# Fitting a helical minibinder to an archaeal ABC transporter subunit

Binding this site means covering aromatic and aliphatic side chains that lie among lysines and arginines. A partner has to bury the nonpolar surface without stranding those charges or their polar neighbors. The target is ATP-binding protein 2 of an archaeal mannoside ABC transport system, possibly just one domain of it, and the binder is a 91-residue helical miniprotein.

Target sequence: MNNGKELVKVEHLTKIFTSGLIGGFEIRAVDDVSFTINEGEIVSLVGESGSGKTTIGKLILRLIQPTSGRILFKGEDILQFDKKKLKTYYYKQVQAVFQDPFASFNPLHKVDRAFDLVFRSFLRDVSEDEKKELVEKALESVGLNPREVLGKYPHQFSGGQLQRILIARALLVRPSLLIADEAVLRKTFSIFLKFKKADWLGESFPRSKQISWK

Starting binder: MSDEEETSELFEKAFSYAHKEFLKEIINLFELYLDDPDIFLYRLSLLMSLDMSGFSSDSQQKFYKLFDEFEEGVDEEEIDEILDDIEEELE

The two are predicted to dock like this:
Amino acid sequence: MNNGKELVKVEHLTKIFTSGLIGGFEIRAVDDVSFTINEGEIVSLVGESGSGKTTIGKLILRLIQPTSGRILFKGEDILQFDKKKLKTYYYKQVQAVFQDPFASFNPLHKVDRAFDLVFRSFLRDVSEDEKKELVEKALESVGLNPREVLGKYPHQFSGGQLQRILIARALLVRPSLLIADEAVLRKTFSIFLKFKKADWLGESFPRSKQISWK
Amino acid sequence: MSDEEETSELFEKAFSYAHKEFLKEIINLFELYLDDPDIFLYRLSLLMSLDMSGFSSDSQQKFYKLFDEFEEGVDEEEIDEILDDIEEELE
Repeated sequence: MNNGKELVKVEHLTKIFTSGLIGGFEIRAVDDVSFTINEGEIVSLVGESGSGKTTIGKLILRLIQPTSGRILFKGEDILQFDKKKLKTYYYKQVQAVFQDPFASFNPLHKVDRAFDLVFRSFLRDVSEDEKKELVEKALESVGLNPREVLGKYPHQFSGGQLQRILIARALLVRPSLLIADEAVLRKTFSIFLKFKKADWLGESFPRSKQISWK
Repeated sequence: MSDEEETSELFEKAFSYAHKEFLKEIINLFELYLDDPDIFLYRLSLLMSLDMSGFSSDSQQKFYKLFDEFEEGVDEEEIDEILDDIEEELE
């Protein structure tokens, strides 16, 4: 159905880190990697330890820039996006959830703060009543009871519950692309199977594929 | 030099380098802070979630404190001081 509709195209992507010192060395974190992600796919990036999976994630998130190569998002080179387009469009379209949710939650603050930051960043024209409804629906879509989540601190949850909370946060903005490590991806896929009637996930199930390189 | 000693030296060098790259990316995010502090905080949280497990507990606590300071608000003079401190660490 959505086969062939390109979402992300990565072309000859290379990222080299250098020390910059006399006698320095290079780390080729990503070495001439190419692949395509189509709309409606769940894609696993699979490689050996040190193969640059985290670095590829940072590059697609536009947290860092490549040494060479390019990344196209819906046919446009993300390096050509100006600051306004990044802020108002790209950062909202591309979200991430990683296996260590601790870094996304300050232990001294309630988990609610992570949702508040999304509204302040990407959903600014939403009333307080709409915010509450959106958060409750997002938490329910990942199998969590909002009354048992909101108002609590990160240490009051299992790691799996915190990951589900982060997935709910990412889904709030209805992203085109969700970047996750393999463990989070498997949990996300399991959630889709359990809640295939969820309103914002009411389209066909994503197809899965693996992308690997050496 | 033994293989174990060579490996240890290369690991320490690579680890120190990764720390410097993390600091460079934080510097790059500061352009966002003056323009849109909430998007800065969101993007900083992503960067932290990707890299922080590789740092000591003390370093992680410093970054959480820094995150809270940015959310409470820092003025332009404080930003310049923070940037100077980070750039000094990179030099």

All structures and binding changes here come from a predictive model, with nothing measured at the bench. Each variant mutates the binder and is compared with the baseline, the best design up to that point.

## 1. E25L

E25, on the binder's first helix, rests against target I64. With leucine there, computed binding is essentially unchanged, so the baseline stays. Leucine makes the same contact, which suggests that it needs only the hydrocarbon portion both side chains offer.

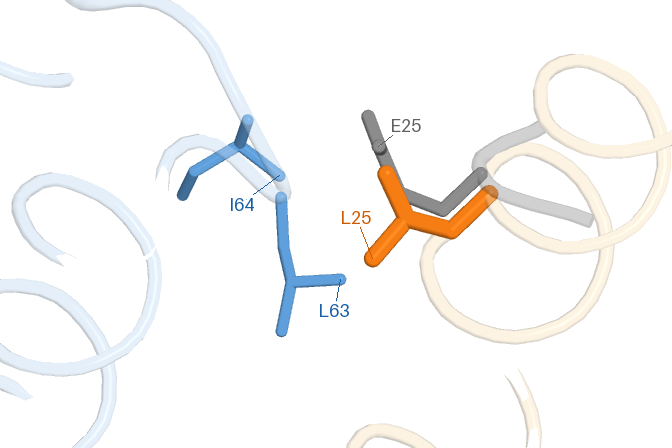
E25L beside target L63 and I64, with the old side chain in gray, the new one in orange and target residues in blue. In every panel, a dashed line is a polar contact in that particular model; the text follows the consensus of the predictions, so the two can differ.

## 2. Y17P and L50M

Y17, in helix 1, lies against target F17, T18, S19 and I27 and hydrogen-bonds to the T18 backbone. L50, in helix 2, contacts target T54, K58 and F98. Predicted binding is weaker for the pair, and neither is kept.

Methionine additionally reaches target G57 and L61, but proline retains only the T18 packing, and binder K13 leaves target F25. Proline also lacks the amide hydrogen a helix needs, making it the natural suspect, though the two effects cannot be separated.

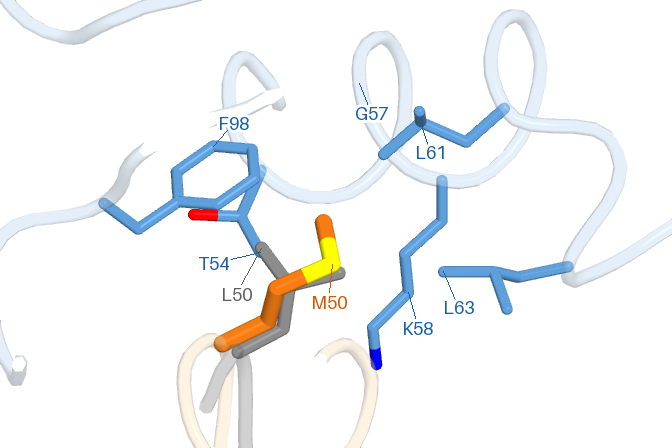
L50M among target T54, G57, K58, L61 and F98.

## 3. D68H

On helix 3, D68 hydrogen-bonds to target N106 and H109 and forms a salt bridge with R113. The model finds the histidine variant about equally likely to bind, and the baseline stands. Histidine keeps only N106 as a partner, while binder E71 picks up a hydrogen bond to that same residue. The aspartate's charge appears dispensable.

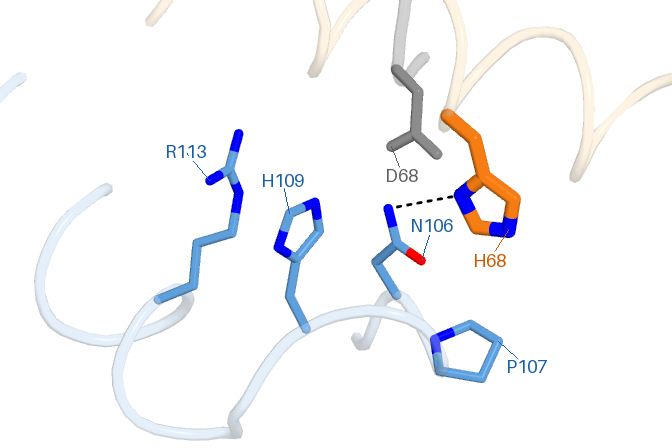
D68H with target N106, P107, H109 and R113.

## 4. S49G and S53K

Both serines belong to helix 2. S49 grazes target F98, A103 and S104, and S53 just reaches target D100. Changing them together leaves computed binding level, so neither mutation is adopted. The replacements make similarly faint contacts, and the lysine forms no salt bridge with D100.

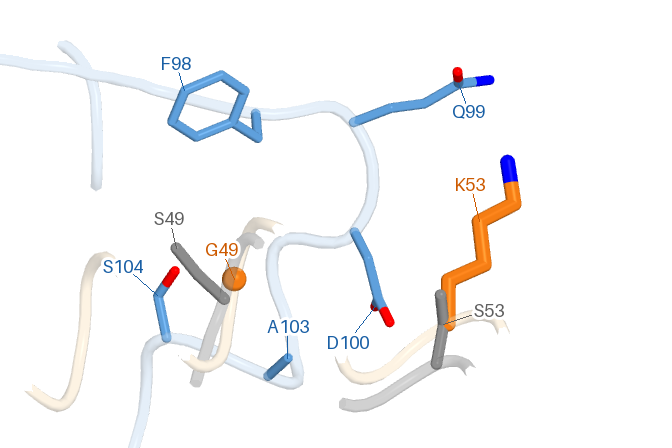
S49G and S53K near target F98, Q99, D100, A103 and S104.

## 5. E71W

E71, in helix 3, forms salt bridges with target R113 and R120. Tryptophan is computed to be unfavorable and is dropped. An indole can stack on arginine, but this one finds no persistent contact with the target, so the likely cost is charge pairing lost with nothing in its place.

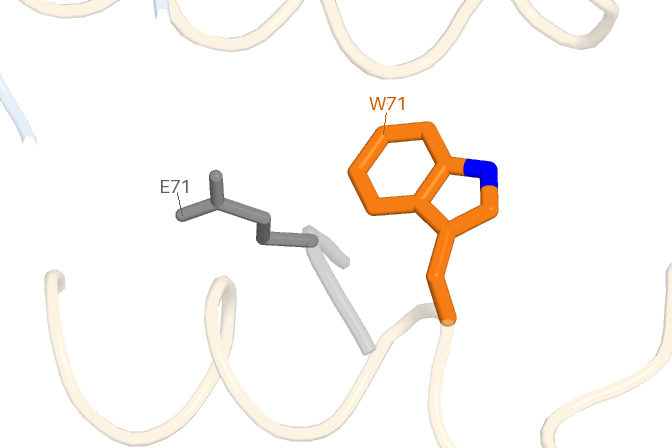
E71W, with the old binder superposed on the new pose and no target residue near enough to draw.

## 6. A14S and D38K

A14, in helix 1, brushes target F25 and I27. D38, early in helix 2, packs and pairs with target R120, while its backbone hydrogen-bonds to target S121. Predicted binding hardly moves, and the baseline is retained.

Serine stays in light contact with I27. Lysine puts a positive charge beside R120 yet preserves the packing and the backbone bond, which may matter more here than the salt bridge.

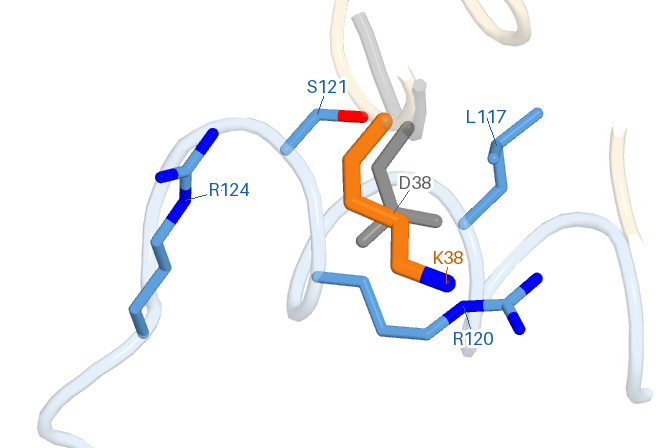
D38K alongside target L117, R120, S121 and R124.

## 7. R43N

R43 extends from helix 2 to hydrogen-bond with the backbone of target L61 and R62, packing against L63 and Y91 on the way. Computed binding goes down with asparagine, so arginine stays. The packing survives but the backbone bonds do not, presumably because asparagine is too short to reach.

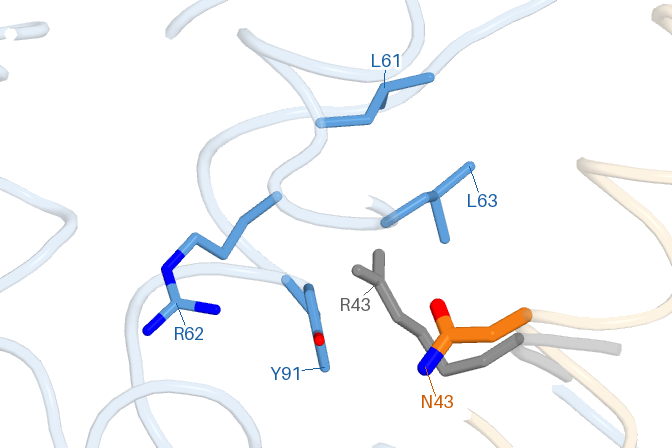
R43N with target L61, R62, L63 and Y91.

## 8. R43E

The same arginine, bonded to the backbone of target L61 and R62, now becomes glutamate. This variant is less likely to bind, by the model, and is set aside. Glutamate packs on target L63 and Y91 and even hydrogen-bonds to Y91, but a carboxylate cannot donate to backbone carbonyls. Both substitutions therefore point to a need for a long hydrogen-bond donor.

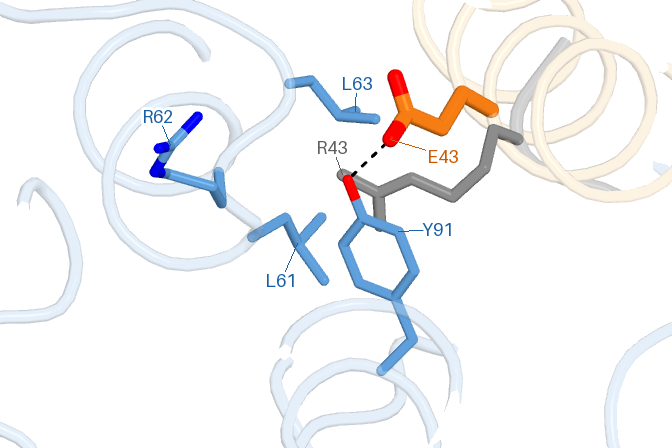
R43E facing target L61, R62, L63 and Y91.

## 9. Y64F

Y64, on helix 3, sits against target N106 and P107. Removing its hydroxyl makes predicted binding stronger, and Y64F enters the baseline. The ring keeps those contacts and adds target F105. The hydroxyl had no hydrogen bond to the target, so a wholly nonpolar ring probably settles more easily against this loop.

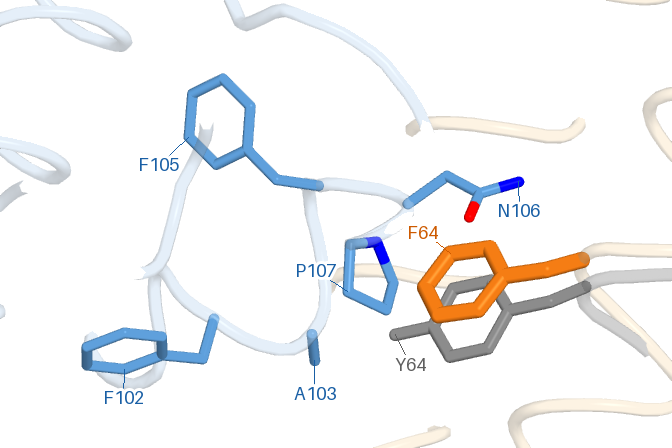
Y64F against target F102, A103, F105, N106 and P107.

## 10. L50A and E71D

L50 touches target T54, K58 and F98, and E71 pairs with target R113 and R120. Computed binding goes up when both are shortened, and both mutations are carried forward.

Alanine gives up T54 but holds the other contacts, and aspartate keeps the salt bridges that tryptophan lost. Binder D51 now packs on target K58, and binder Y42 on target R169. Smaller side chains may let the helices seat more closely, but neither mutation can be credited individually.

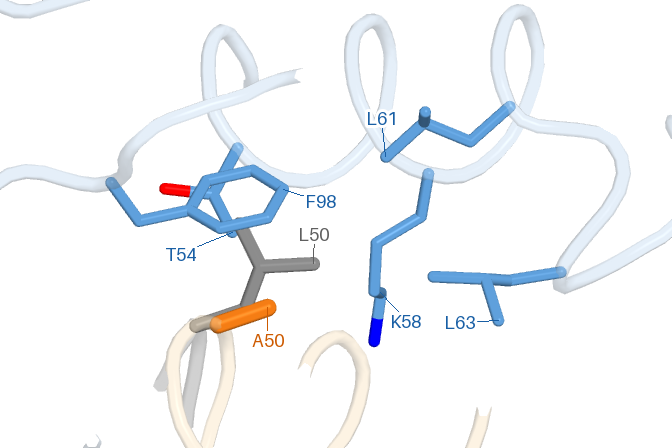
L50A with target T54, K58, L61, L63 and F98.

## 11. I39V

I39, in helix 2, nestles among target K87, Y91, S121 and F122. Valine is computed to be neutral, and isoleucine remains. The smaller branched side chain touches the same residues, so the extra carbon seems to contribute little.

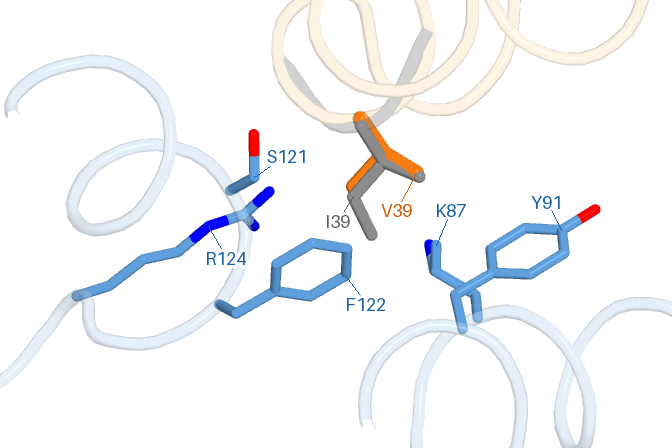
I39V among target K87, Y91, S121 and F122.

## 12. S53K

In the current baseline, binder S53 packs against target D100. Lysine, now tried alone, makes no appreciable difference to predicted binding and is not kept. It adds a hydrogen bond to target Q99, while binder Y42 loses contact with target R169, so gain and loss may cancel.

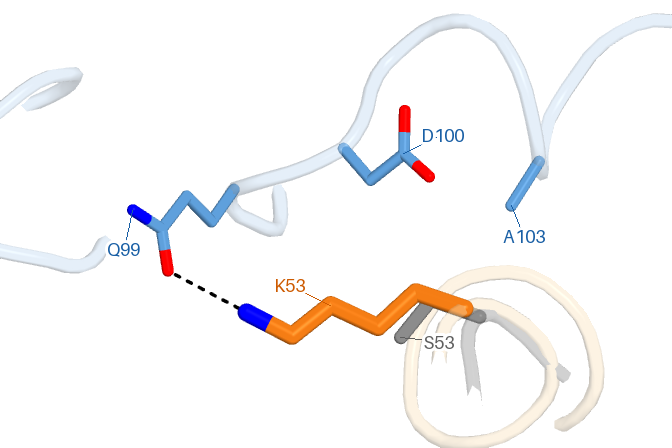
S53K near target Q99, D100 and A103.

## 13. I39V and M48N

I39 contacts target K87, Y91, S121 and F122, whereas M48, further along helix 2, only skims target A103. Predicted binding is much weaker, and the baseline is unchanged.

The binder shifts position, valine loses F122, and salt bridges from binder E25, E31 and D35 to target K58, K83 and K87 disappear. Since I39V alone was tolerated, M48N or the combination is implicated. Its faint contact with A103 does not explain this; asparagine may instead destabilize the helix or the binder's own packing.

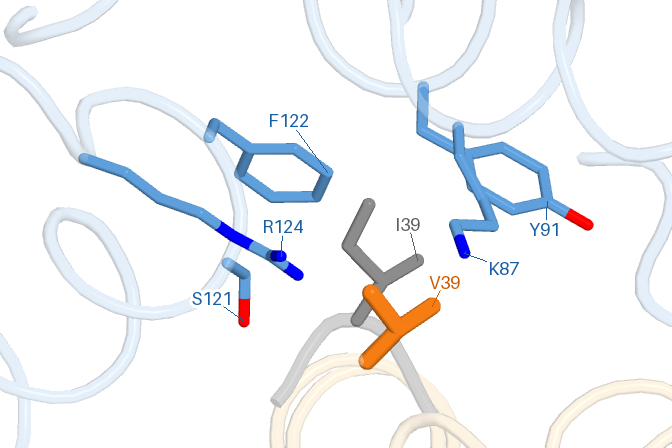
I39V with target K87, Y91, S121, F122 and R124.

## 14. E25Q

Binder E25 still rests on target I64 and by now also forms a salt bridge with target K58. With glutamine, computed binding holds steady, so glutamate stays. The amide hydrogen-bonds to K58 and keeps the I64 contact. As with leucine earlier, charge seems optional here.

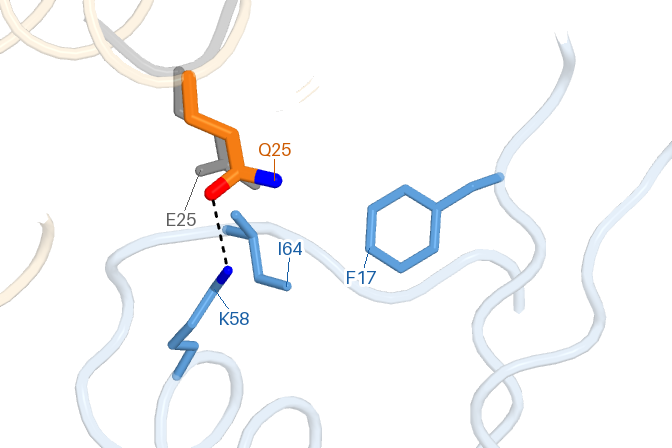
E25Q with target F17, K58 and I64.

## 15. S49G

Binder S49 packs against target S104. Glycine on its own leaves the design about as likely to bind, by the model, and is not adopted. That packing gives way to a main-chain hydrogen bond with target D100, and binder S45 bonds to target R169, apparently an even trade.

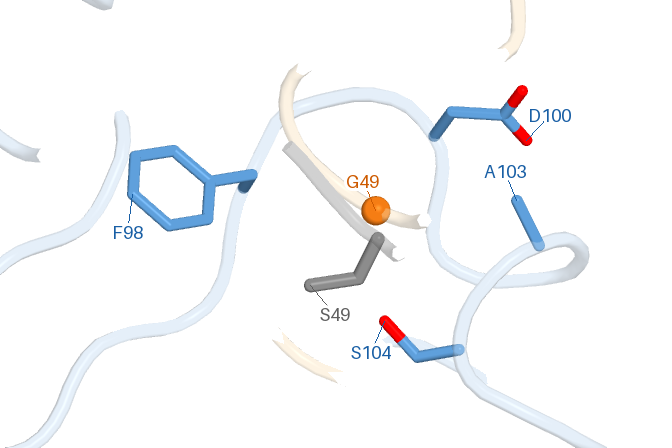
S49G beside target F98, D100, A103 and S104.

## 16. D68I

Binder D68 hydrogen-bonds to target N106 and H109 and pairs with R113. Isoleucine is computed to be favorable and joins the baseline.

Those polar bonds are replaced by packing on target N106 and P107. Histidine had already suggested the charge was expendable, but it did not pack on P107, so nonpolar cover of the proline may be the advantage. Distant contacts change too: binder Y33 engages target Y91, and binder D36 replaces D35 in pairing with target K87.

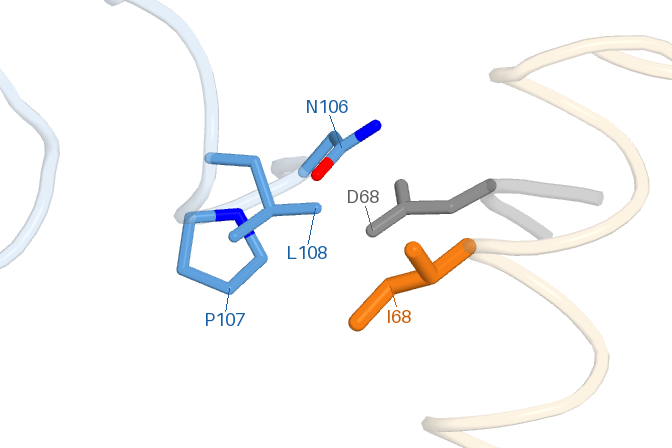
D68I with target N106, P107 and L108, the old binder superposed on the new pose.

## What the target asks of a binder

The best design carries L50A, Y64F, D68I and E71D. Its predicted binding is far stronger than that of the start, and the model is confident in the interface.

Final binder: MSDEEETSELFEKAFSYAHKEFLKEIINLFELYLDDPDIFLYRLSLLMSADMSGFSSDSQQKFFKLFIEFDEGVDEEEIDEILDDIEEELE

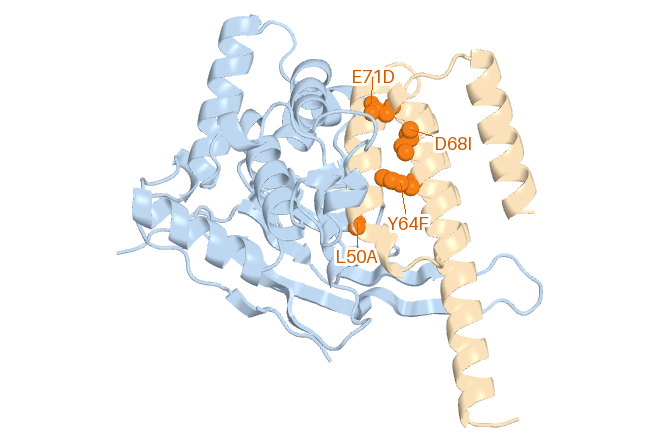
The final complex, target in pale blue and binder in pale orange, with side chains that differ from the start as orange spheres.

The predictions favor an interface centered on binder helix 2. Position 43 wants a long donor, arginine, for the backbone of target L61 and R62. Position 39 takes either isoleucine or valine against target Y91 and F122. Binder Y42, never mutated, bonds to target Q95 and packs on L117, V118 and F122. Alanine suffices at position 50, at least alongside D71.

On helix 3, the model prefers nonpolar side chains at 64 and 68, phenylalanine and isoleucine, against the target surface around P107, with an acid at 71 facing target R113. Charge appears to matter less at binder positions 25, 38 and 53.

The predictions argue against asparagine or glutamate at 43 and tryptophan at 71. With less certainty, since each came paired with another mutation, they also discourage proline at 17, where tyrosine packs on target S19 and I27, and asparagine at 48.